The starting design was an antibody Fv directed against the large ribosomal subunit protein eL31 of TACK group archaea. All structures and binding effects described here, however plausible, were computed rather than measured.

Target sequence: MSEEKEKSKSEEEKAVKAEAKKEIVEERIYTVPLSRAWIMPVTKRAPRAIRILKAFIKRHMKADEGSIVISNEVNEEIWSRGIEKPPRKIRVKAAKDKDGIVTVYLAEGD

Starting design: VH: EVTLKESGPALVKPTQTLTLTCTFSGFSLSDRRVSVGWIRQPPGKALEWLANIGYRGPNLYNPSLKNRLTISKDTSKNQVVLTMTNMDPVDTATYYCARIYNLALDVWGQGTMVTVSS VL: DIQMTQSPSSLSASVGDRVTITCLASEDIDNFLAWYQQKPGKAPKLLIYAANFLESGVPSRFSGSGSGTDYTLTISSLQPEDFATYYCQQYMFYPPTFGGGTKVEIK

The two are predicted to dock like this:
């Protein structure tokens, strides 16, 4: 979660939780190759795939590692066939807010 | 506004099967961005993760519990059910359900104490 | 399983003190680390996720830091409502595991 207070919309619609809408300043869709996760021992493959995804987003969005958040839906996609069989690639939408925090979602055509 | 509440028996005899229901509001498991997990805490001890269930599979279970656990959901009722077989006095604990968002347990139920004794 | 070693197991502090709690993972958990606060008789409450992100509604006196295997929760100026037990949790590896807890008490 970010430290930034949400004020972008009508007086902050602070009706709800902090994951309420943040002002997005950059949004990119990527197809991220994950096949290198398969070189890991079977019990470490899905976690490795997530680490590969974070590294990709860090590099391509020029984000600090501590500013990347993985959504549940991305995690579920990577784990969809169990810990041992991550997908060989994943199509994601990376959204950077005004504070530089990048949240990673599934792209719509997933 | 997001709330979860655990329900089930307070007392279970050894070897019996425990069934716990988590009823929640303010979110739905039809939302890909949230999941529900079960965690337990023996009196005076650390927390132990049990199982997760989300929008789609697979359900995830703590391997140390050797297929004693089954988790299921009824999305239309906003309920998640945990079943744990062959209960033993060491399973005495407070059982919590919690929402998973951004991979962390961001909202917890109040917990329900389950005592396993003869 | 990934062992999470939390230290100290308890500490005594006064209101206004800076408090630091550490959590060591048996393997690199790549900032997949959360901190929780638990008061007696209550459910845990999320404070920090992804090692250093402050959960909404959590006071800014709480902060998380660290990387790899070494993580720290800091309370910059302890308040009366902060006396509680704190737990770290890794969620990089299966199963997710919790530290043993750190009880923060009134000095």
């Amino acid at each position: 979660m970010s430290e930034e207070k949400e004020k972008s919309k009508s007086e902050e619609e602070k009706a709800v939780k902090a994951e309420a809408k943040k002002e997005i300043v950059e949004e990119r869709i990527y197809t991220v190759p994950l096949s290198r996760a398969w070189i890991m021992p079977v019990t470490k493959r899905a976690p490795r795939a997530i680490r590969i995804l974070k590294a990709f987003i860090k590099r391509h969005m020029k984000a600090d590692e501590g500013s990347i958040v993985i959504s549940n839906e991305v995690n579920e996609e990577i784990w969809s066939r169990g810990i041992e069989k991550p997908p060989r690639k994943i199509r994601v939408k990376a959204a950077k807010d005004k504070d530089g925090i990048v949240t990673v979602y599934l792209a719509e055509g997933d | 506004e997001v709330t979860l509440k655990e329900s089930g028996p307070a007392l279970v005899k050894p070897t019996q099967t425990l069934t716990l229901t988590c009823t929640f509001s303010g979110f739905s498991l039809s939302d890909r961005r949230v999941s529900v997990g079960w965690i337990r805490q023996p009196p005076g001890k650390a927390l132990e993760w049990l199982a997760n269930i989300g929008y789609r599979g697979p359900n995830l279970y703590n391997p140390s519990l050797k297929n004693r656990l089954t988790i299921s959901k009824d999305t239309s009722k906003n309920q998640v059910v945990l079943t744990m077989t062959n209960m033993d006095p060491v399973d005495t604990a407070t059982y919590y359900c919690a929402r998973i968002y951004n991979l962390a347990l961001d909202v917890w139920g109040q917990g329900t104490m389950v005592t396993v004794s003869s | 399983d990934i062992q999470m070693t939390q230290s100290p197991s308890s500490l005594s502090a006064s209101v206004g003190d800076r408090v630091t709690i550490t959590c060591l993972a048996s393997e690199d958990i790549d900032n997949f680390l959360a901190w929780y606060q638990q008061k007696p008789g209550k459910a845990p409450k999320l404070l920090i996720y992804a090692a250093n992100f402050l959960e909404s509604g959590v006071p800014s006196r709480f902060s998380g830091s660290g990387s790899g295997t070494d993580y720290t929760l800091t309370i910059s100026s302890l308040q009366p409502e902060d006396f509680a037990t704190y737990y770290c949790q890794q969620y990089m590896f299966y199963p997710p595991t919790f530290g043993g807890g750190t009880k923060v008490e009134i000095k």

Residues are numbered sequentially along each chain; HC and LC mark the binder's heavy and light chains. The HC loops gathered around the target helix bearing Asn72, Glu73 and Glu76. The LC covered a basic patch comprising target Lys44, Arg51 and Lys54, and reached target Val69 and Trp79. Each round edited the best design so far, called the template.

## Round 1

With HC Asn102→Ser and LC Glu55→Gln, recognition of the target was predicted to deteriorate. In CDR-H3, the asparagine had rested against target Val69 and made a backbone hydrogen bond to target Asn72; serine only grazed them. LC position 55 had no lasting contact either way, making the serine the likelier cause.

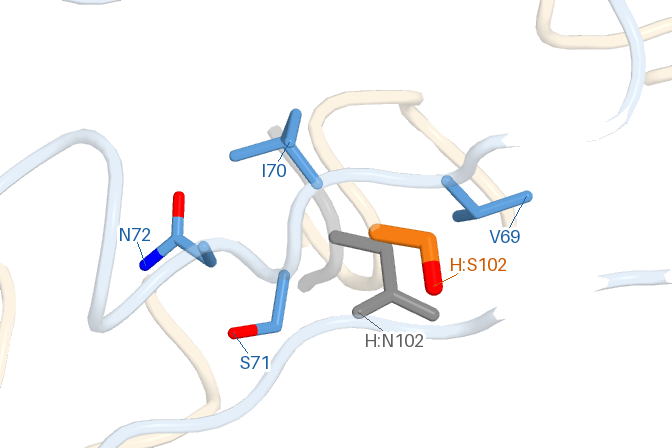
HC Asn102→Ser beside target Val69 and Asn72, with the old side chain gray, the new one orange and target residues blue. Here and below, any dashes link polar atoms that lie close in one sampled model; some don't hold up in repeat predictions, and the text doesn't count them.

## Round 2

The HC Arg32→Asn, LC Asn31→Pro variant suffered a large loss of predicted affinity. The new CDR-H1 asparagine still touched target Glu73 and added Tyr105, while the CDR-L1 proline hardly met the target. However, the binder shifted, losing backbone hydrogen bonds from HC Asn102 to target Asn72 and from LC Asp30 to target Lys54. Proline may have constrained its loop unfavorably.

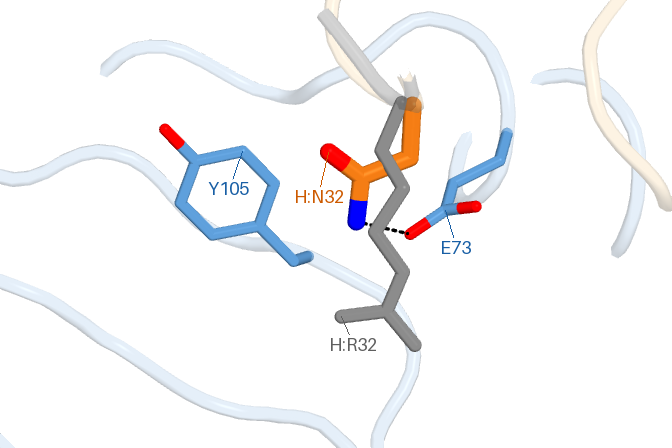
HC Arg32→Asn near target Glu73 and Tyr105, with the old binder superimposed on the new pose.

## Round 3

HC Ser35→Arg and LC Asp30→Arg rendered the modelled binder far less sticky. The CDR-H1 serine had hydrogen-bonded to target Asn72 and Glu76, and the CDR-L1 aspartate had lain against target Arg51 and Lys54. The variant could not be placed reliably, so crowding at the first site and charge repulsion at the second remained conjectures.

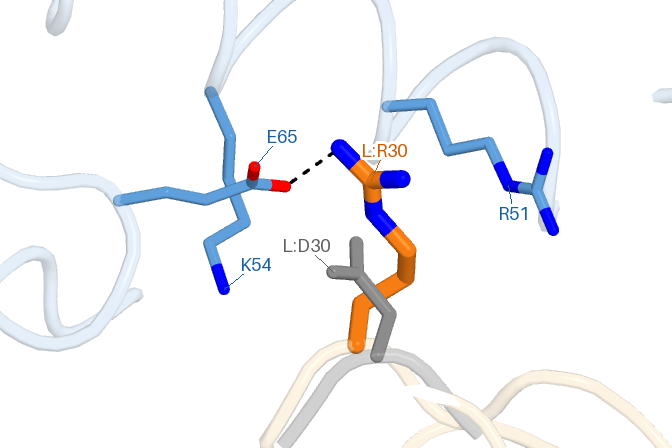
LC Asp30→Arg with target Arg51, Lys54 and Glu65.

## Round 4

With HC Arg33→Tyr and HC Tyr101→Phe, the binder was expected to grip about the same, and the template was kept. The CDR-H1 tyrosine preserved packing against target Tyr105 but gave up a salt bridge to Glu73 and a backbone hydrogen bond to Asn72, suggesting that this arginine was replaceable. Either ring at HC position 101 merely brushed target Asn72.

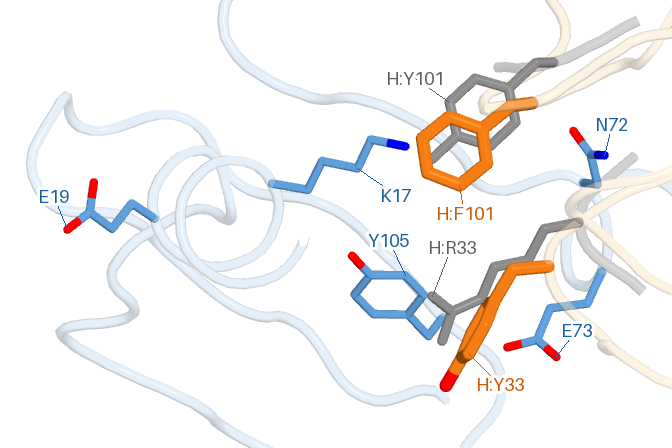
HC Arg33→Tyr and HC Tyr101→Phe near target Asn72, Glu73 and Tyr105.

## Round 5

When HC Tyr55→Phe accompanied HC Asn102→Ser, predicted recognition deteriorated. The CDR-H2 tyrosine had only a faint contact with target Glu76 to lose. Serine again loosened the hold on target Val69 and Asn72, although HC Ile100 now packed against the latter. This repetition strengthened the case against serine without isolating it.

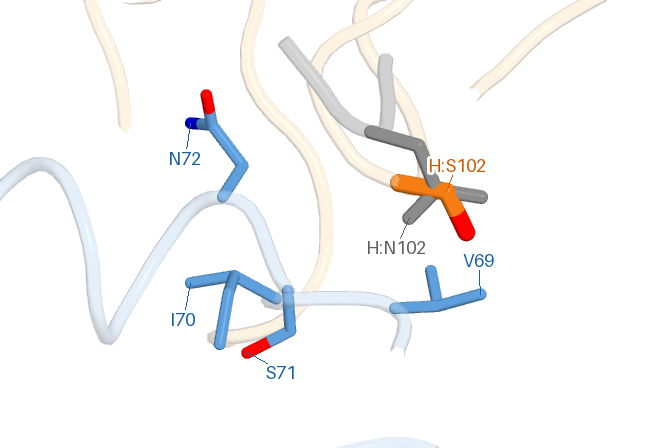
HC Asn102→Ser alongside target Val69, Ile70, Ser71 and Asn72.

## Round 6

The LC Phe93→Tyr, LC Pro96→Phe variant gained predicted affinity and became the template. The CDR-L3 tyrosine stayed against target Pro47 and added a hydrogen bond to Arg51, which phenylalanine's side chain could not offer. LC position 96 made no stable target contact before or after, but replacing its proline could have helped by reshaping the loop.

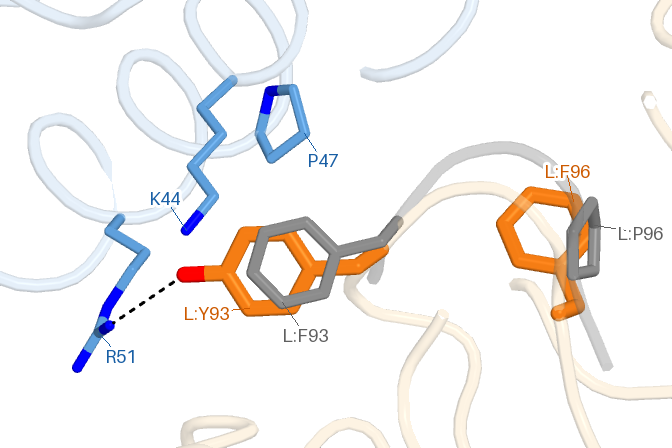
LC Phe93→Tyr and LC Pro96→Phe with target Lys44, Pro47 and Arg51.

## Round 7

LC Tyr94→Phe alone left the binder less sticky in the prediction. Both CDR-L3 rings lay against target Trp79, but HC Tyr55 lost a backbone hydrogen bond that it made to target Glu76 in the template. The hydroxyl appeared to matter, although local contacts did not explain why.

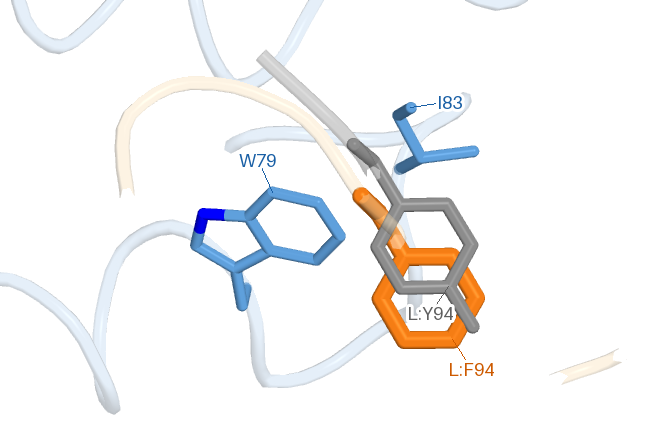
LC Tyr94→Phe beside target Trp79 and Ile83.

## Round 8

With HC Arg33→Tyr and HC Asn102→Ile, the computed grip was far worse. Isoleucine retained the contacts with target Val69 and Asn72, while tyrosine forfeited the Glu73 salt bridge. The binder moved, gaining some bonds but losing backbone hydrogen bonds to target Glu73 and Glu76. Since the tyrosine had been tolerated in round 4, suspicion fell on the branched, nonpolar isoleucine.

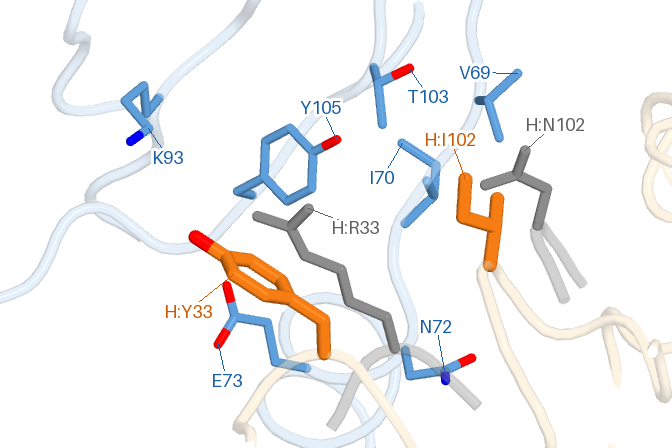
HC Arg33→Tyr and HC Asn102→Ile among target Val69, Asn72, Glu73 and Tyr105.

## Round 9

Once HC Gly26→Arg and HC Gly54→Asn were made, modelled recognition declined. The arginine found no steady partner, whereas the CDR-H2 asparagine hydrogen-bonded to target Glu76. An accompanying change of pose broke bonds from HC Arg32 and Arg33 to target Glu73 and from HC Tyr55 to target Glu76, perhaps outweighing that gain.

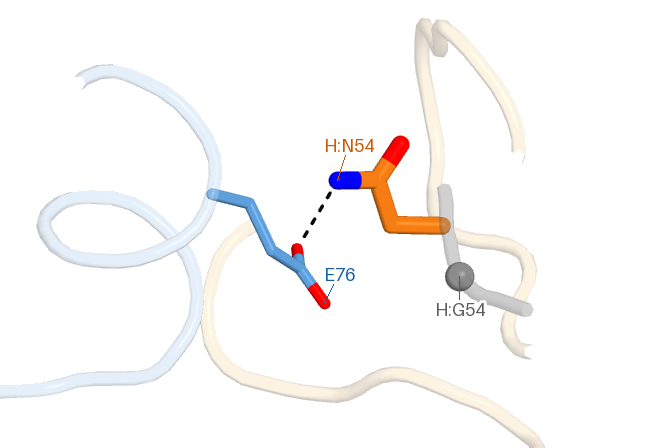
HC Gly54→Asn next to target Glu76.

## Round 10

The HC Arg32→Lys, HC Arg56→Ser variant lost predicted affinity. In the template, these arginines formed salt bridges with target Glu73 and Glu77, respectively. Both bridges vanished, even though lysine kept the positive charge. The acidic helix seemed to suit arginine's reach and broad charged tip, though the two edits were not separated.

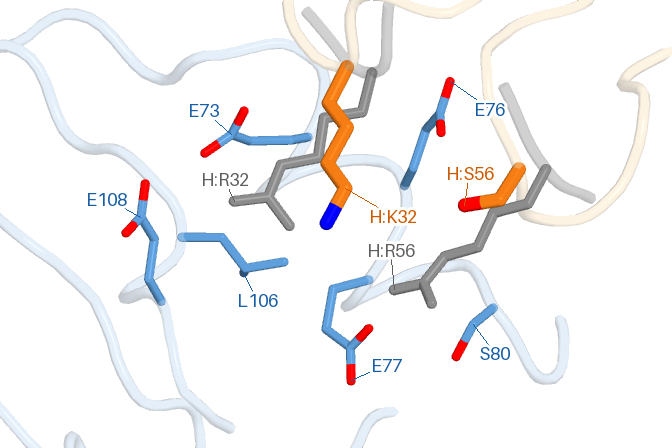
HC Arg32→Lys and HC Arg56→Ser with target Glu73, Glu76 and Glu77.

## Round 11

HC Arg33→Gly and HC Ser35→Thr made the modelled binder less sticky. Threonine kept the hydrogen bond to target Asn72 and added one to Glu76 that the template lacked. Glycine surrendered the bonds to target Asn72 and Glu73 and the packing against Tyr105, suggesting that HC position 33 needed a substantial side chain.

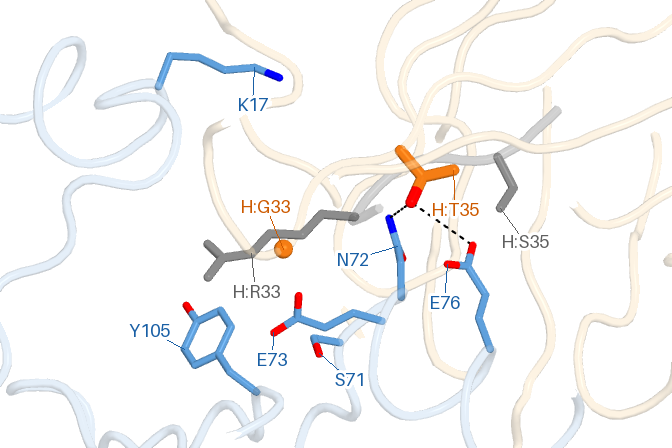
HC Arg33→Gly and HC Ser35→Thr near target Asn72, Glu73, Glu76 and Tyr105.

## Round 12

With LC Phe53→Tyr and LC Glu55→Gln, the predicted grip was about the same, and neither edit was retained. The CDR-L2 ring still covered target Gly66, Ser67, Val69 and Ile101, now hydrogen-bonding to the backbone of the first two; the glutamine stayed unengaged. The new bonds may simply have replaced bonds to water.

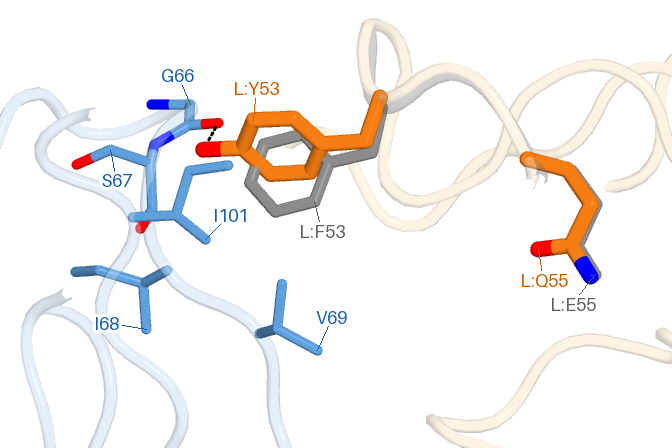
LC Phe53→Tyr and LC Glu55→Gln with target Gly66, Ser67, Val69 and Ile101.

## Round 13

After HC Arg33→Tyr and HC Pro58→Ile, recognition was predicted to improve, and both edits entered the template. Tyrosine held target Asn72 and Tyr105 without the Glu73 salt bridge. In CDR-H2, isoleucine lay against target Glu76 and Ser80, where proline had met Trp79 and Ser80. The pose changed, giving up backbone bonds to target Glu73 and Glu76, while HC Arg32 hydrogen-bonded to the backbone of target Leu106 and LC Tyr94 to target Asn75. Earlier pairings with this tyrosine had brought no gain, pointing to the isoleucine or the combination.

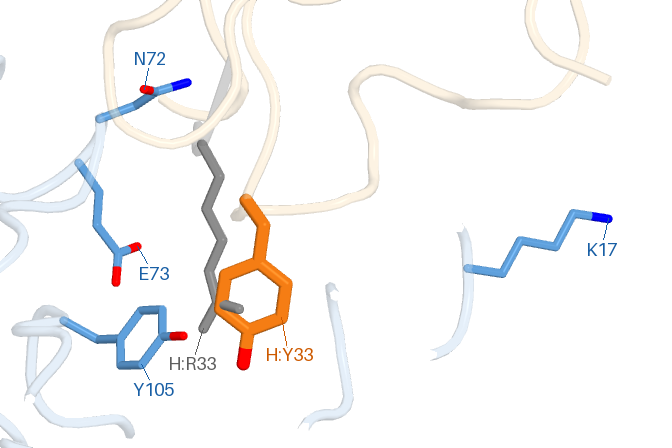
HC Arg33→Tyr beside target Asn72, Glu73 and Tyr105.

## Round 14

The HC Leu60→Phe variant gained computed affinity and was carried forward. Leucine in CDR-H2 had touched target Trp79, whereas phenylalanine reached both Trp79 and Glu76. The gain belonged to this single edit, plausibly because the broader aromatic side chain covered more of the helix face.

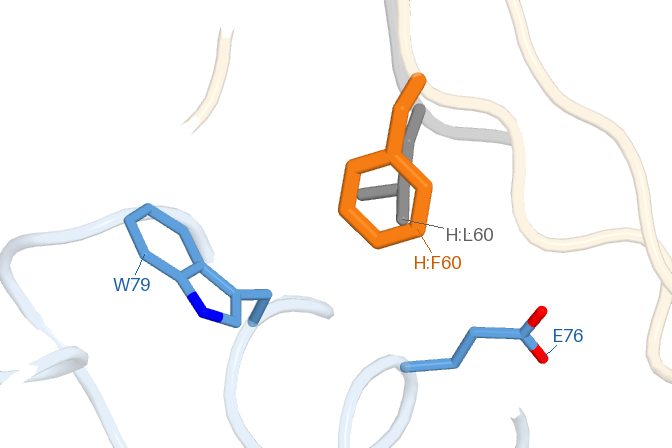
HC Leu60→Phe with target Glu76 and Trp79.

## Round 15

HC Asn102→Ile and LC Tyr94→Phe were predicted to render the binder much less sticky. Phenylalanine kept target Trp79 but lost its hydrogen bond and packing with Asn75. Isoleucine again preserved its own contacts, although HC Tyr33 lost its backbone bond to target Asn72. Given rounds 7 and 8, both edits may have contributed.

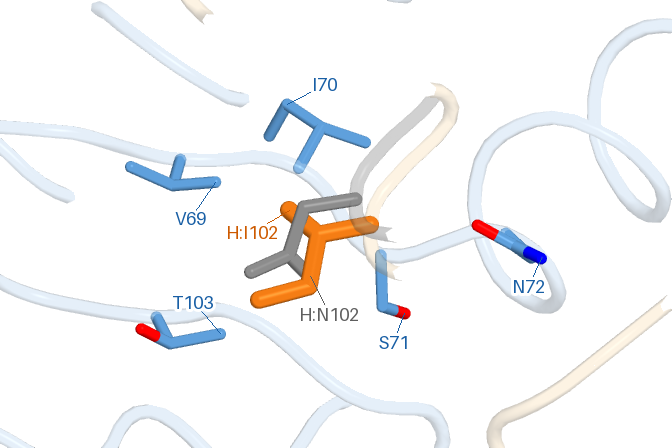
HC Asn102→Ile near target Val69, Asn72 and Thr103.

## Round 16

With LC Asp30→Ser and LC Asn52→Arg, the modelled binder gripped about as well as before, leaving the template unchanged. Serine removed a negative charge near target Glu65 and hydrogen-bonded to Arg51, but sacrificed a salt bridge to Lys54. The CDR-L2 arginine, replacing a scarcely engaged asparagine, formed a salt bridge with target Asp64 and a hydrogen bond with Ser67, while LC Phe53 left target Val69. Gains and losses may have cancelled.

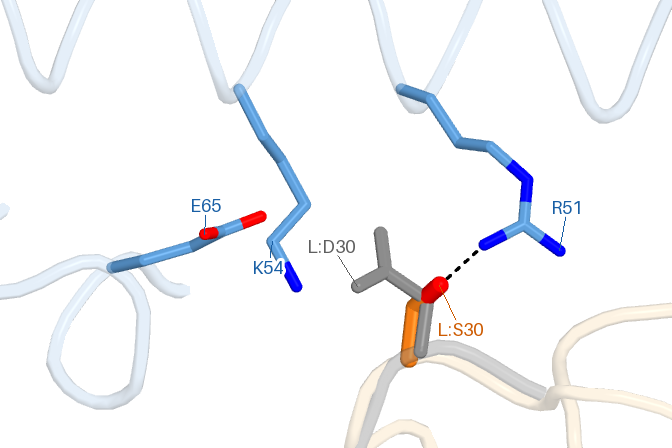
LC Asp30→Ser among target Arg51, Lys54 and Glu65.

## The resulting design

The best design came from round 14 and was predicted to bind far better than the start. It carried HC Arg33→Tyr, Pro58→Ile and Leu60→Phe, together with LC Phe93→Tyr and Pro96→Phe.

Final design: VH: EVTLKESGPALVKPTQTLTLTCTFSGFSLSDRYVSVGWIRQPPGKALEWLANIGYRGINFYNPSLKNRLTISKDTSKNQVVLTMTNMDPVDTATYYCARIYNLALDVWGQGTMVTVSS VL: DIQMTQSPSSLSASVGDRVTITCLASEDIDNFLAWYQQKPGKAPKLLIYAANFLESGVPSRFSGSGSGTDYTLTISSLQPEDFATYYCQQYMYYPFTFGGGTKVEIK

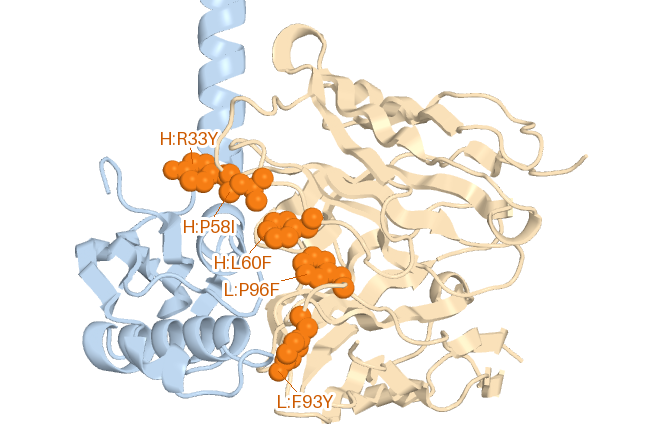
The final complex, with the target pale blue, the binder pale orange and side chains differing from the start as orange spheres.

The predictions favored a binder anchored on target Asn72 through the backbones of HC Tyr33, Ile100, Asn102 and Leu103 and through the small, polar HC Ser35. Farther along that helix, they favored nonpolar cover from HC Ile58 and, most clearly, the aromatic HC Phe60, with LC Tyr94 offering a ring to target Trp79 and a hydroxyl to Asn75. Arginines at HC positions 32 and 56 suited the target's glutamates, and a large residue at HC position 33 suited target Tyr105. Acidic LC Glu27, Asp28 and Asp30 met the basic patch, while LC Phe32, Phe53, Met92 and Tyr93 covered nonpolar surface.

The predictions disfavored removing the LC Tyr94 hydroxyl. They also disfavored, though only in paired edits, serine or isoleucine at HC position 102, glycine at HC position 33, asparagine at HC position 54, proline at LC position 31, replacement of HC Arg32 and Arg56, and arginines at HC position 35 and LC position 30. Extra polar bonds from CDR-L2 brought no clear predicted benefit.